Reading a nanobody interface with a nucleotidyltransferase

The target is a nucleotidyltransferase from candidate phyla bacteria, with this sequence: MNNALESITDDFNKALNRLSEALELAPTRIHKDATIQRFEFCFELSWKTIKLFLNNQGIECKSPRDCFRRAADYGLIDNPARWFDFLDARNLIAHTYNIKTADKIYKKAAIFRKNAQKLLNELKEQ

The starting binder is a nanobody (VHH): EVQLVESGGGLVQPGGSLRLSCVGSGRTSDIFIMGWYRQAPGQEPEFLARISDNGRTNYADSVKGRFTISRDLAKSTVYLQMDYLKPEDTAVYYCNAFVPSEDEDAWGQGTQVTVSS

Backbone model:
């Protein structure tokens, strides 16, 4: 139980490092695509880590939106609306992917990284 | 640590179809996403499609509806079915694998697809 949460939190930390590294590369098309891929992976880990943490506290959430709302109620994140924006960005990739949407998501990925780092730090303090 | 080998490229007439394969070897159990890119001469590489370990797919708008990605997890193989091919699809096609624990993605050597009358 504690081992499972520690394991997924460590995976989240490693994934966030990979996203950070991609964001530091020159913004070529291939590097932007890699950043977006890492954003998607980190996004999935973020809400799944929240889900496991809250479940250990007796709180169930069944979707990313629900998990972010409950995380805010619990105090893990400050502003669930920003996390809803990240969810919208992840969903946009599933419906359309071109140079304009890739550039938009790339910029969102930079903002996501900072917010995900704050979440990770909060989770480690628990 | 992961090696990828593409196959299935070749010459095809406009309107035709090809199926590309990419076989992974090595430590393939850690692969999270496999996908396809292409590069035409003088152009930047272009993302086409990817598939995650849970079957979730993403497609570039330029190929949505014509290309289909699929995966055989038991064999660490990914496929790209390309239908209604156009001369603009002429390029070298590369397979890619993202392994979260590794610093760099794995890339294949590429396979040439030529769409010409």
């Amino acid at each position: 139980m504690n081992n499972a949460l520690e394991s997924i939190t460590d995976d989240f930390n490693k994934a966030l490092n990979r996203l950070s590294e991609a964001l530091e590369l020159a913004p070529t098309r291939i590097h932007k695509d890699a950043t977006i891929q890492r954003f998607e992976f980190c996004f999935e880990l973020s809400w799944k880590t929240i889900k496991l943490f809250l479940n250990n506290q007796g709180i169930e959430c069944k979707s990313p939106r629900d998990c972010f709302r409950r995380a805010a109620d619990y105090g893990l994140i400050d502003n669930p609306a920003r996390w809803f924006d990240f969810l919208d960005a992840r969903n946009l990739i599933a419906h359309t992917y071109n140079i304009k949407t890739a550039d938009k998501i790339y910029k969102k990925a930079a903002i996501f990284r900072k917010n995900a780092q704050k979440l990770l730090n909060e989770l480690k303090e628990q | 640590e992961v090696q990828l080998v593409e196959s299935g490229g070749g010459l095809v007439q406009p309107g035709g179809s090809l199926r590309l394969s990419c076989v992974g070897s090595g430590r393939t159990s850690d692969i999270f996403i496999m996908g396809w890119y292409r590069q035409a001469p003088g152009q930047e590489p272009e993302f086409l499609a990817r598939i995650s370990d849970n079957g979730r797919t993403n497609y570039a708008d330029s190929v949505k509806g014509r290309f289909t990605i699929s995966r055989d997890l038991a064999k660490s193989t990914v496929y790209l079915q390309m239908d209604y091919l156009k001369p603009e699809d002429t390029a070298v096609y590369y397979c890619n694998a993202f392994v979260p624990s590794e610093d760099e993605d794995a890339w294949g050597q590429g396979t040439q697809v030529t769409v010409s009358s």

The site is mostly helical. It includes a basic patch at Arg18 and Arg38, the neighbouring Gln37 and Phe41, the acidic Glu40 and Glu44, and Ile93 just ahead of a loop running from Thr96 to Asn98. The nanobody meets it with its three CDR loops and part of its framework. Residues are numbered sequentially along each chain, with no antibody numbering scheme.

Every structure here is a computer model, and every effect on binding is predicted from those models rather than measured. Each variant is made from, and compared with, the best design so far, called the parent. Mutations are always in the binder.

1. Problem: Phe98, in CDR3, rests against the target's Gln37, Arg38 and Phe41. Would Phe98→Tyr be a predicted step backward for this binder? Solution: Yes, a large one, and the parent stays. The variant has no reliable modelled pose. Tyrosine adds only a hydroxyl, so the ring's surroundings may have no room or partner for a polar tip.

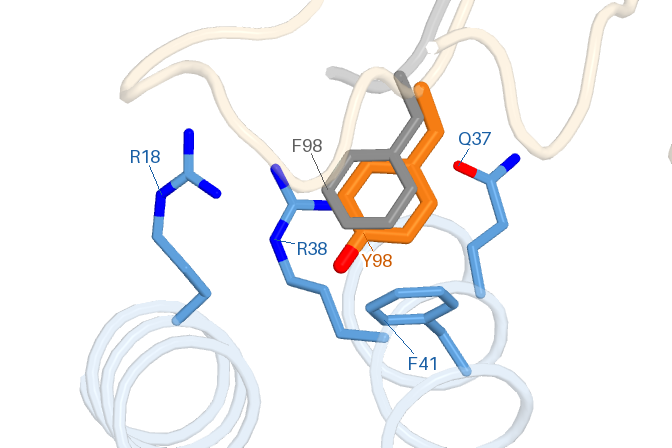
Phe98→Tyr beside target Arg18, Gln37, Arg38 and Phe41, with the old side chain gray, the new one orange and target residues blue. Dashes in these pictures mark polar contacts in a single prediction; the text goes by what most predictions agree on, which may be fewer bonds.

2. Problem: Asn54, in CDR2, makes no steady contact with the target. Does Asn54→Asp hurt predicted binding? Solution: No, it helps, and this variant becomes the parent. Asp54 only grazes the target's Lys48, but opposite charges attract at a distance, which may explain the gain. Elsewhere, binder Ile33 reaches target Phe41, while binder Arg56 stops leaning on target Arg90.

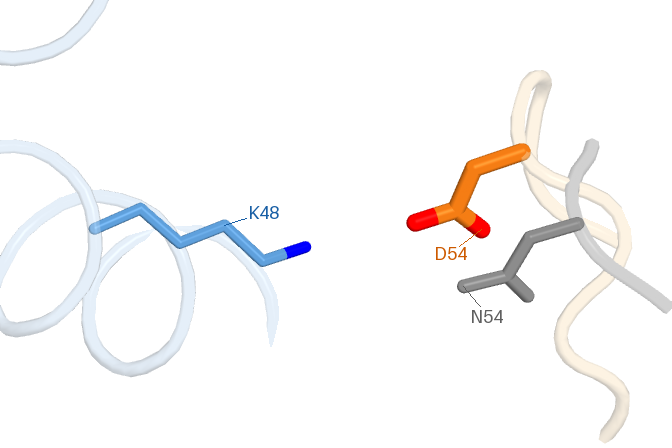
Asn54→Asp near target Lys48.

3. Problem: In CDR2, Asp53 has no steady target contact, and Asn58 hydrogen-bonds to the target's Glu40. Would Asp53→Trp with Asn58→Ile make the binder better? Solution: Probably, yes; predicted binding improves, and both mutations are carried forward. Trp53 lies against the target's Phe41 and Glu44, and Ile58 against its Ile93 and Tyr97. Burying more nonpolar surface plausibly outweighs the lost hydrogen bond, though neither mutation can be credited alone.

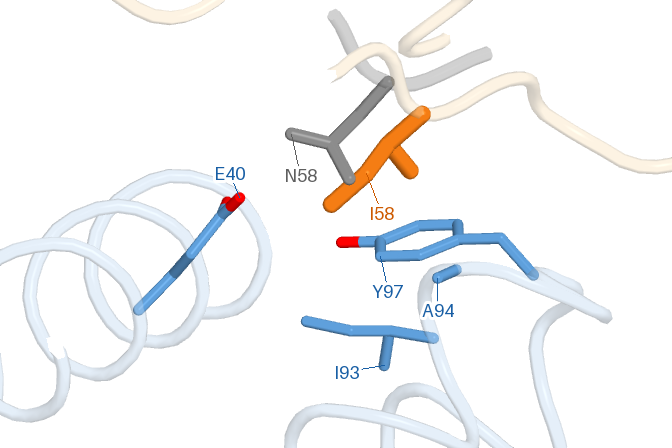
Asn58→Ile with target Glu40, Ile93, Ala94 and Tyr97.

4. Problem: Arg56, in CDR2, forms a salt bridge with the target's Glu40, touches Glu44 and sits near the like-charged Arg90. Asp105, in CDR3, pairs with target Arg38. Might the Arg56→Lys, Asp105→Glu variant be expected to bind more poorly? Solution: Yes, much poorer binding is expected, and the parent is kept. No dependable pose emerges. Both charges are preserved, so reach and geometry may matter, but the loss cannot be assigned to either position.

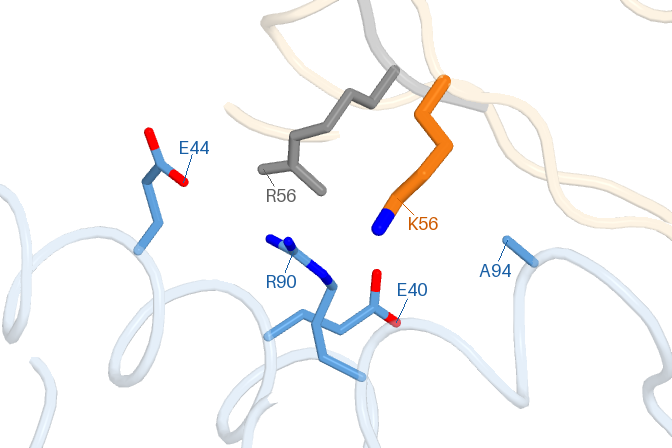
Arg56→Lys with target Glu40, Glu44, Arg90 and Ala94.

5. Problem: In CDR2, Ile58 contacts the target's Ile93 and Tyr97, while Tyr59 just brushes Tyr97. What is the predicted binding consequence of Ile58→Val with Tyr59→Trp? Solution: Essentially unaltered binding, so neither is adopted. Val58 keeps Tyr97 but loses Ile93, and Trp59 remains marginal. A slightly smaller branched side chain seems acceptable at 58, unless the two mutations offset each other.

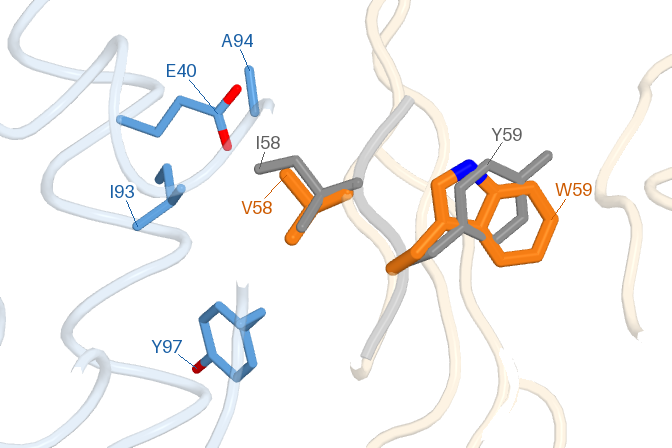
Ile58→Val and Tyr59→Trp with target Glu40, Ile93, Ala94 and Tyr97.

6. Problem: In the current parent, Phe98 sits among the target's Arg18, Gln37, Arg38 and Phe41. Is this binder improved by Phe98→Met? Solution: It appears not; predicted binding worsens sharply, and Phe98 stays. Methionine retains Gln37 and Arg38 but loses Arg18 and Phe41. Farther off, binder Arg56 loses its salt bridge to target Glu40, and binder Phe47 leaves target Asp33. A flexible chain probably cannot replace the flat ring's fit.

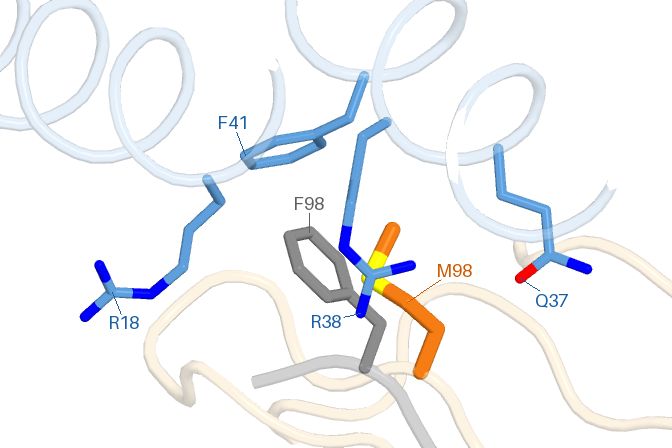
Phe98→Met with target Arg18, Gln37, Arg38 and Phe41.

7. Problem: Phe32, in CDR1, leans on the target's Phe41. Would Phe32→Asn be a step backward in predicted binding? Solution: No, more like standing still, and the parent is unchanged. Asn32 still touches Phe41, and binder Tyr37 gains contact with target Asp33. The aromatic ring at 32 apparently contributes little that a small polar side chain cannot.

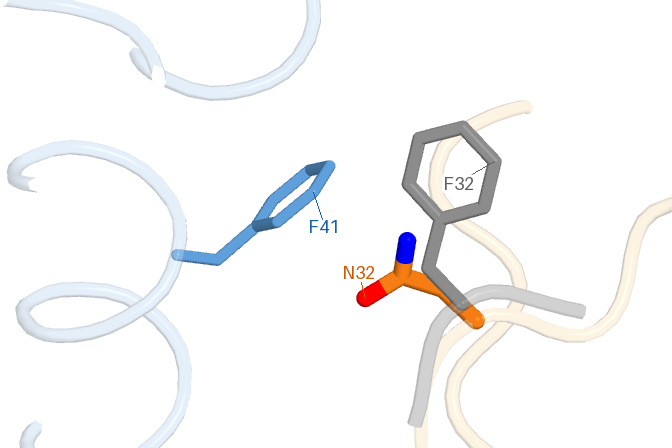
Phe32→Asn beside target Phe41.

8. Problem: Phe98→Tyr returns, now in a parent with a remodelled CDR2, where Phe98 touches the target's Arg18, Gln37, Arg38 and Phe41. Does it hurt predicted binding here? Solution: Yes, it hurts badly, and is again set aside. Tyr98 keeps Gln37, Arg38 and Phe41 but loses Arg18. Together with the methionine result, this suggests that the position needs a ring with no polar addition.

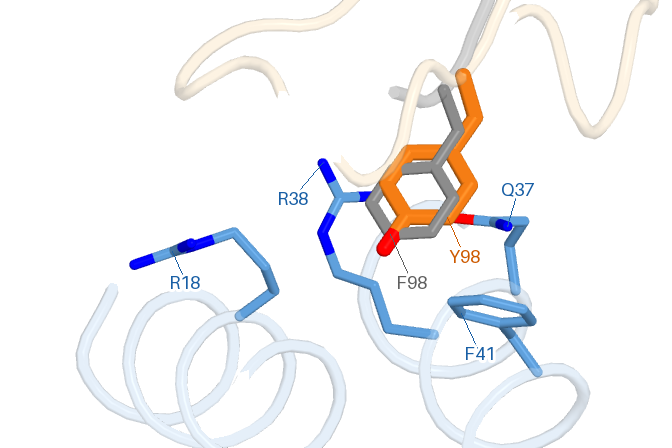
Phe98→Tyr with target Arg18, Gln37, Arg38 and Phe41.

9. Problem: Pro100, in CDR3, touches the target's Phe41, and its backbone hydrogen-bonds to target Arg18. Would Pro100→Val make the binder better? Solution: Probably, yes; binding is predicted to improve, and this becomes the parent. Val100 gives up that hydrogen bond but keeps Phe41 and adds the target's Lys14 and Ala15. A compact, branched hydrocarbon seems to fit well against alanine and the nonpolar stem of lysine.

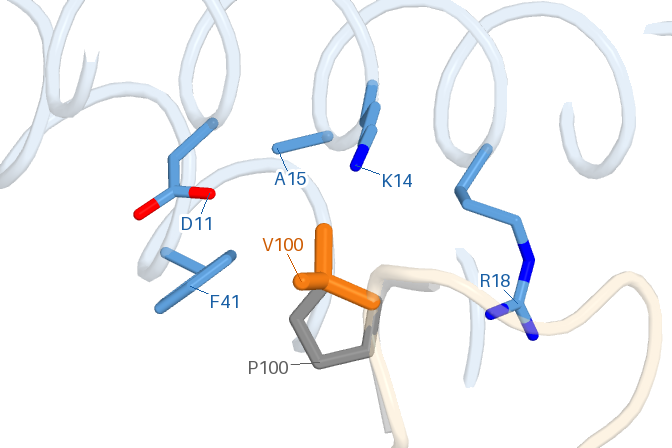
Pro100→Val with target Asp11, Lys14, Ala15, Arg18 and Phe41.

10. Problem: Ile33, in CDR1, lies against the target's Gln37 and Phe41. Might the Ile33→Thr variant be expected to bind more poorly? Solution: No; predicted binding is similar, and Ile33 is retained. Thr33 loses Phe41 but stays against Gln37 and hydrogen-bonds to it, while binder Tyr37 picks up target Asp33. The polar gain may roughly balance the nonpolar loss.

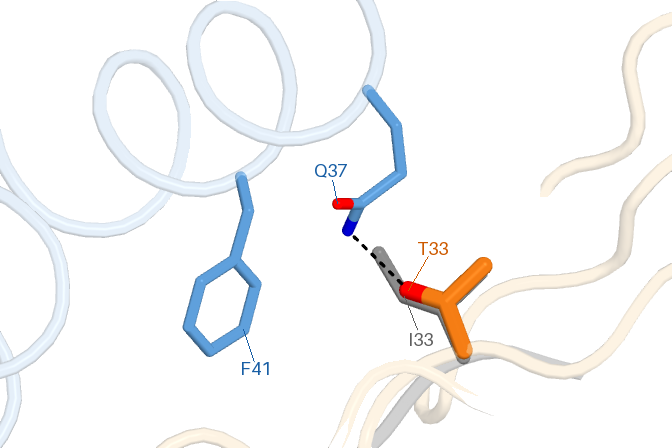
Ile33→Thr with target Gln37 and Phe41.

11. Problem: Glu102, in CDR3, hydrogen-bonds through its backbone to the target's Arg18. What does Glu102→Phe mean for predicted binding? Solution: Greatly reduced binding, so the parent stands. The backbone bond survives and binder Trp53 gains contact with target Glu44, but Arg18 loses its hydrogen bond to the binder's Val99 backbone and its salt bridge to Asp105. Replacing an acid with a bulky ring may unsettle the loop around this arginine.

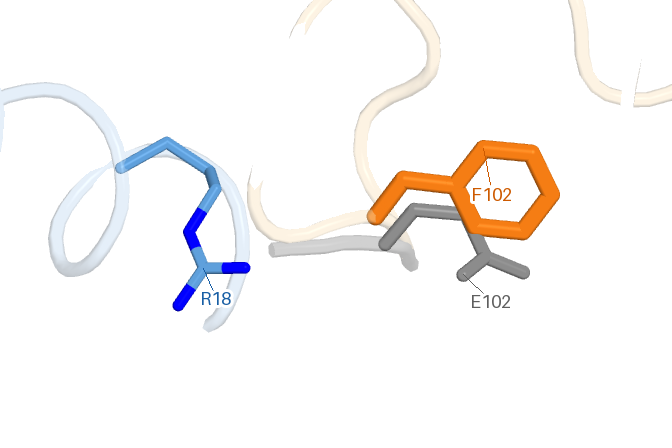
Glu102→Phe near target Arg18.

12. Problem: Ser52, in CDR2, skims the target's Glu40, and Asp105 now forms salt bridges with target Arg18 and Arg38. Is this binder improved by Ser52→Glu with Asp105→Ser? Solution: It appears not; predicted binding falls steeply, and both are discarded. Glu52 brings a negative charge close to Glu40, and Ser105 offers only a hydrogen bond to Arg38. Among other shifts, binder Asp54 loses a salt bridge to target Lys48. Repulsion, lost attraction or both could be responsible.

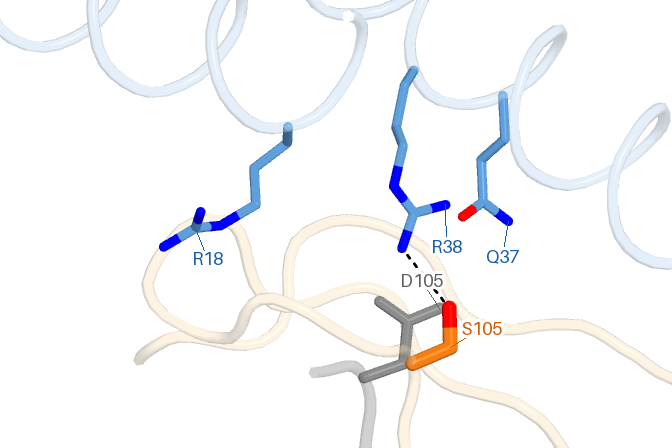
Asp105→Ser with target Arg18, Gln37 and Arg38.

13. Problem: Val100 nestles against the target's Lys14, Ala15 and Phe41. Would Val100→Tyr be a predicted step backward? Solution: Yes, binding is expected to worsen greatly, and valine stays. Tyr100 reaches and hydrogen-bonds to the target's Asp11 and keeps Lys14 and Phe41, but loses Ala15. The ring is probably too large to sit where valine does, and the new bond does not appear to compensate.

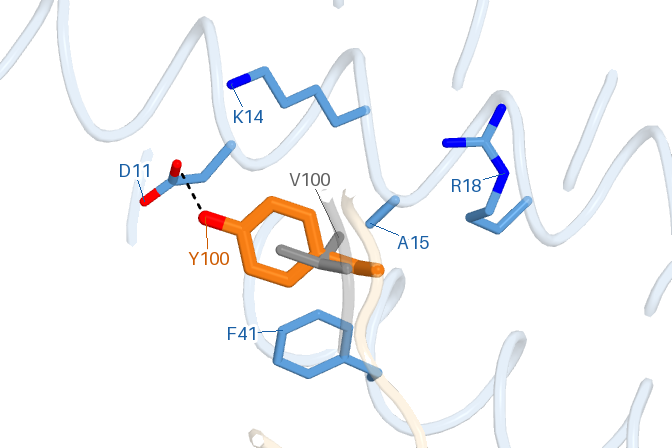
Val100→Tyr with target Asp11, Lys14, Ala15, Arg18 and Phe41.

14. Problem: Val100→Gln puts a slimmer polar side chain in the same spot beside the target's Lys14, Ala15 and Phe41. Does it hurt predicted binding? Solution: Yes, severely, and the parent is kept. Gln100 hydrogen-bonds to the backbone of target Asp11 and, like tyrosine, loses Ala15. The binder's Ile33, Arg56 and Val99 also lose their links to target Phe41, Glu40 and Arg18, respectively. Close nonpolar fit seems to count for more here than reach.

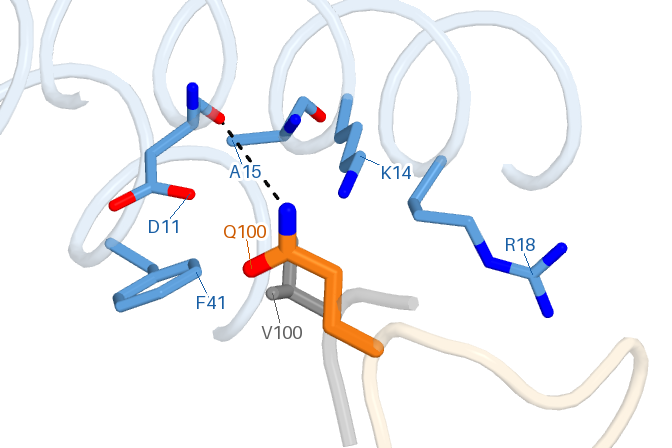
Val100→Gln with target Asp11, Lys14, Ala15, Arg18 and Phe41.

15. Problem: Asp105 pairs with the target's Arg18 and Arg38. Would Asp105→Leu make the binder better? Solution: Probably not; predicted binding looks far worse, and Asp105 remains. The model cannot place this variant with confidence. Leucine resembles aspartate in shape but has no charge, so this single mutation suggests that the arginines need their acidic partner.

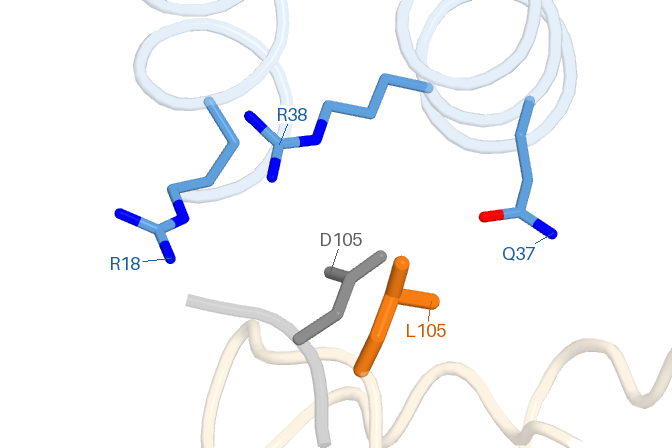
Asp105→Leu with target Arg18, Gln37 and Arg38.

16. Problem: Ile58 sits against the target's Ile93 and Tyr97. Might the Ile58→Trp variant be expected to bind more poorly? Solution: Yes, far poorer binding is expected, and isoleucine is kept. With no trustworthy pose, there are no new contacts to read. Tryptophan may simply be too bulky for a space that accepts isoleucine or valine.

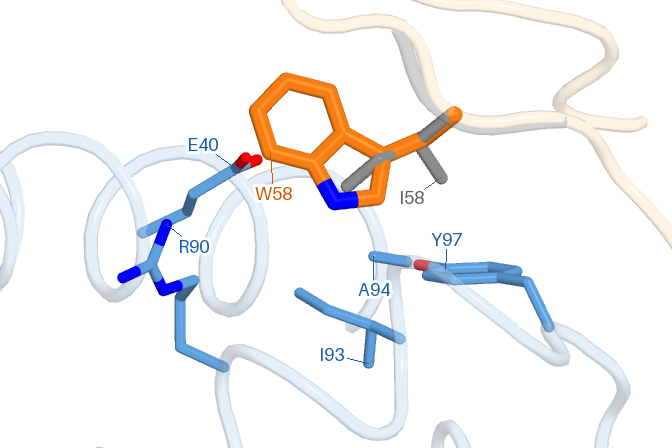
Ile58→Trp, overlaid on the parent's pose, with target Glu40, Arg90, Ile93, Ala94 and Tyr97.

17. Problem: Ile58 contacts the target's Ile93 and Tyr97, and the Glu102 backbone bonds to target Arg18. What follows for predicted binding from Ile58→His with Glu102→Asp? Solution: Much reduced binding, and neither is retained. The pose is again uncertain. A polar ring may suit the nonpolar patch poorly, or the shorter acid may disturb CDR3; this variant cannot separate the two.

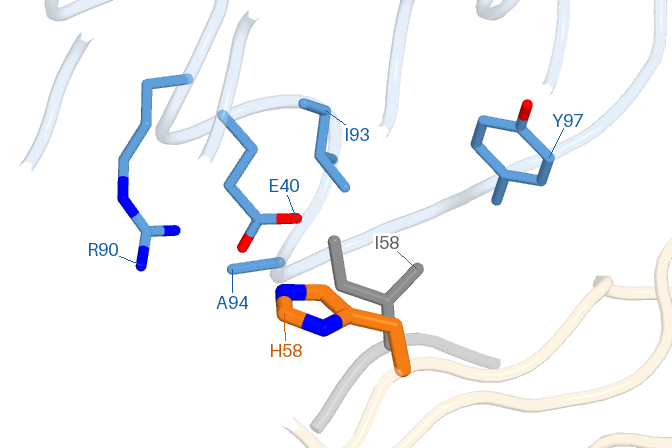
Ile58→His with target Glu40, Arg90, Ile93, Ala94 and Tyr97.

18. Problem: In CDR2, Arg50 touches the target's Gln37 and pairs with Glu40, while Arg56 pairs with both Glu40 and Glu44. Is this binder improved by Arg50→Asn with Arg56→Lys? Solution: It appears not; predicted binding is far worse, and the parent stands. No convincing pose is found. Removing one positive charge and reshaping the other probably weakens the hold on the acidic patch, although neither mutation is tested alone.

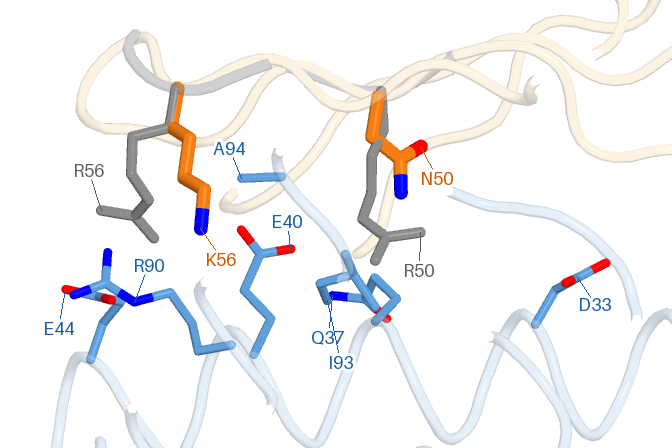
Arg50→Asn and Arg56→Lys, overlaid on the parent's pose, with target Asp33, Gln37, Glu40, Glu44, Arg90, Ile93 and Ala94.

The best design is variant 9, which carries Asp53→Trp, Asn54→Asp, Asn58→Ile and Pro100→Val. It is predicted to bind far better than the starting nanobody, with a confidently modelled interface.

Its sequence is: EVQLVESGGGLVQPGGSLRLSCVGSGRTSDIFIMGWYRQAPGQEPEFLARISWDGRTIYADSVKGRFTISRDLAKSTVYLQMDYLKPEDTAVYYCNAFVVSEDEDAWGQGTQVTVSS

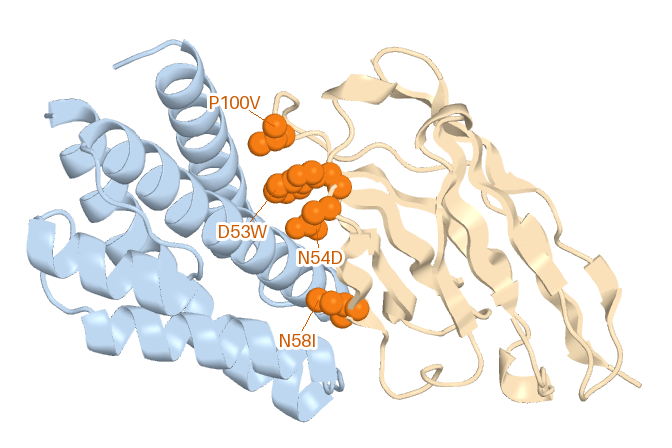
The final complex, with the target pale blue, the binder pale orange and the side chains that differ from the start as orange spheres.

For this target, the predictions favor closely fitted nonpolar side chains flanked by complementary charges. In CDR3, they favor Phe98 among the target's Arg18, Gln37, Arg38 and Phe41, compact Val100 against its Lys14, Ala15 and Phe41, and acidic Asp105 and Glu102 by the basic patch. In CDR2, they favor Asp54 near target Lys48 and, as a pair, Trp53 on target Phe41 and Ile58 on target Ile93 and Tyr97. Arg50 and Arg56 are best kept facing the target's acidic patch, though that evidence comes from double mutations.

The framework adds contacts that no variant mutates: Tyr37, Pro45 and Trp107 around target Ile30, Phe47 on target Asp33 and Tyr97, and Asp61 and Lys64 along the target's His95 to Asn98. Binder positions 32 and 33 appear to tolerate small polar residues. The predictions discourage tyrosine or methionine at 98, long polar side chains at 100, bulky rings at 58 or 102, loss of the charge at 105 and, less certainly, an acid at 52 beside the target's Glu40.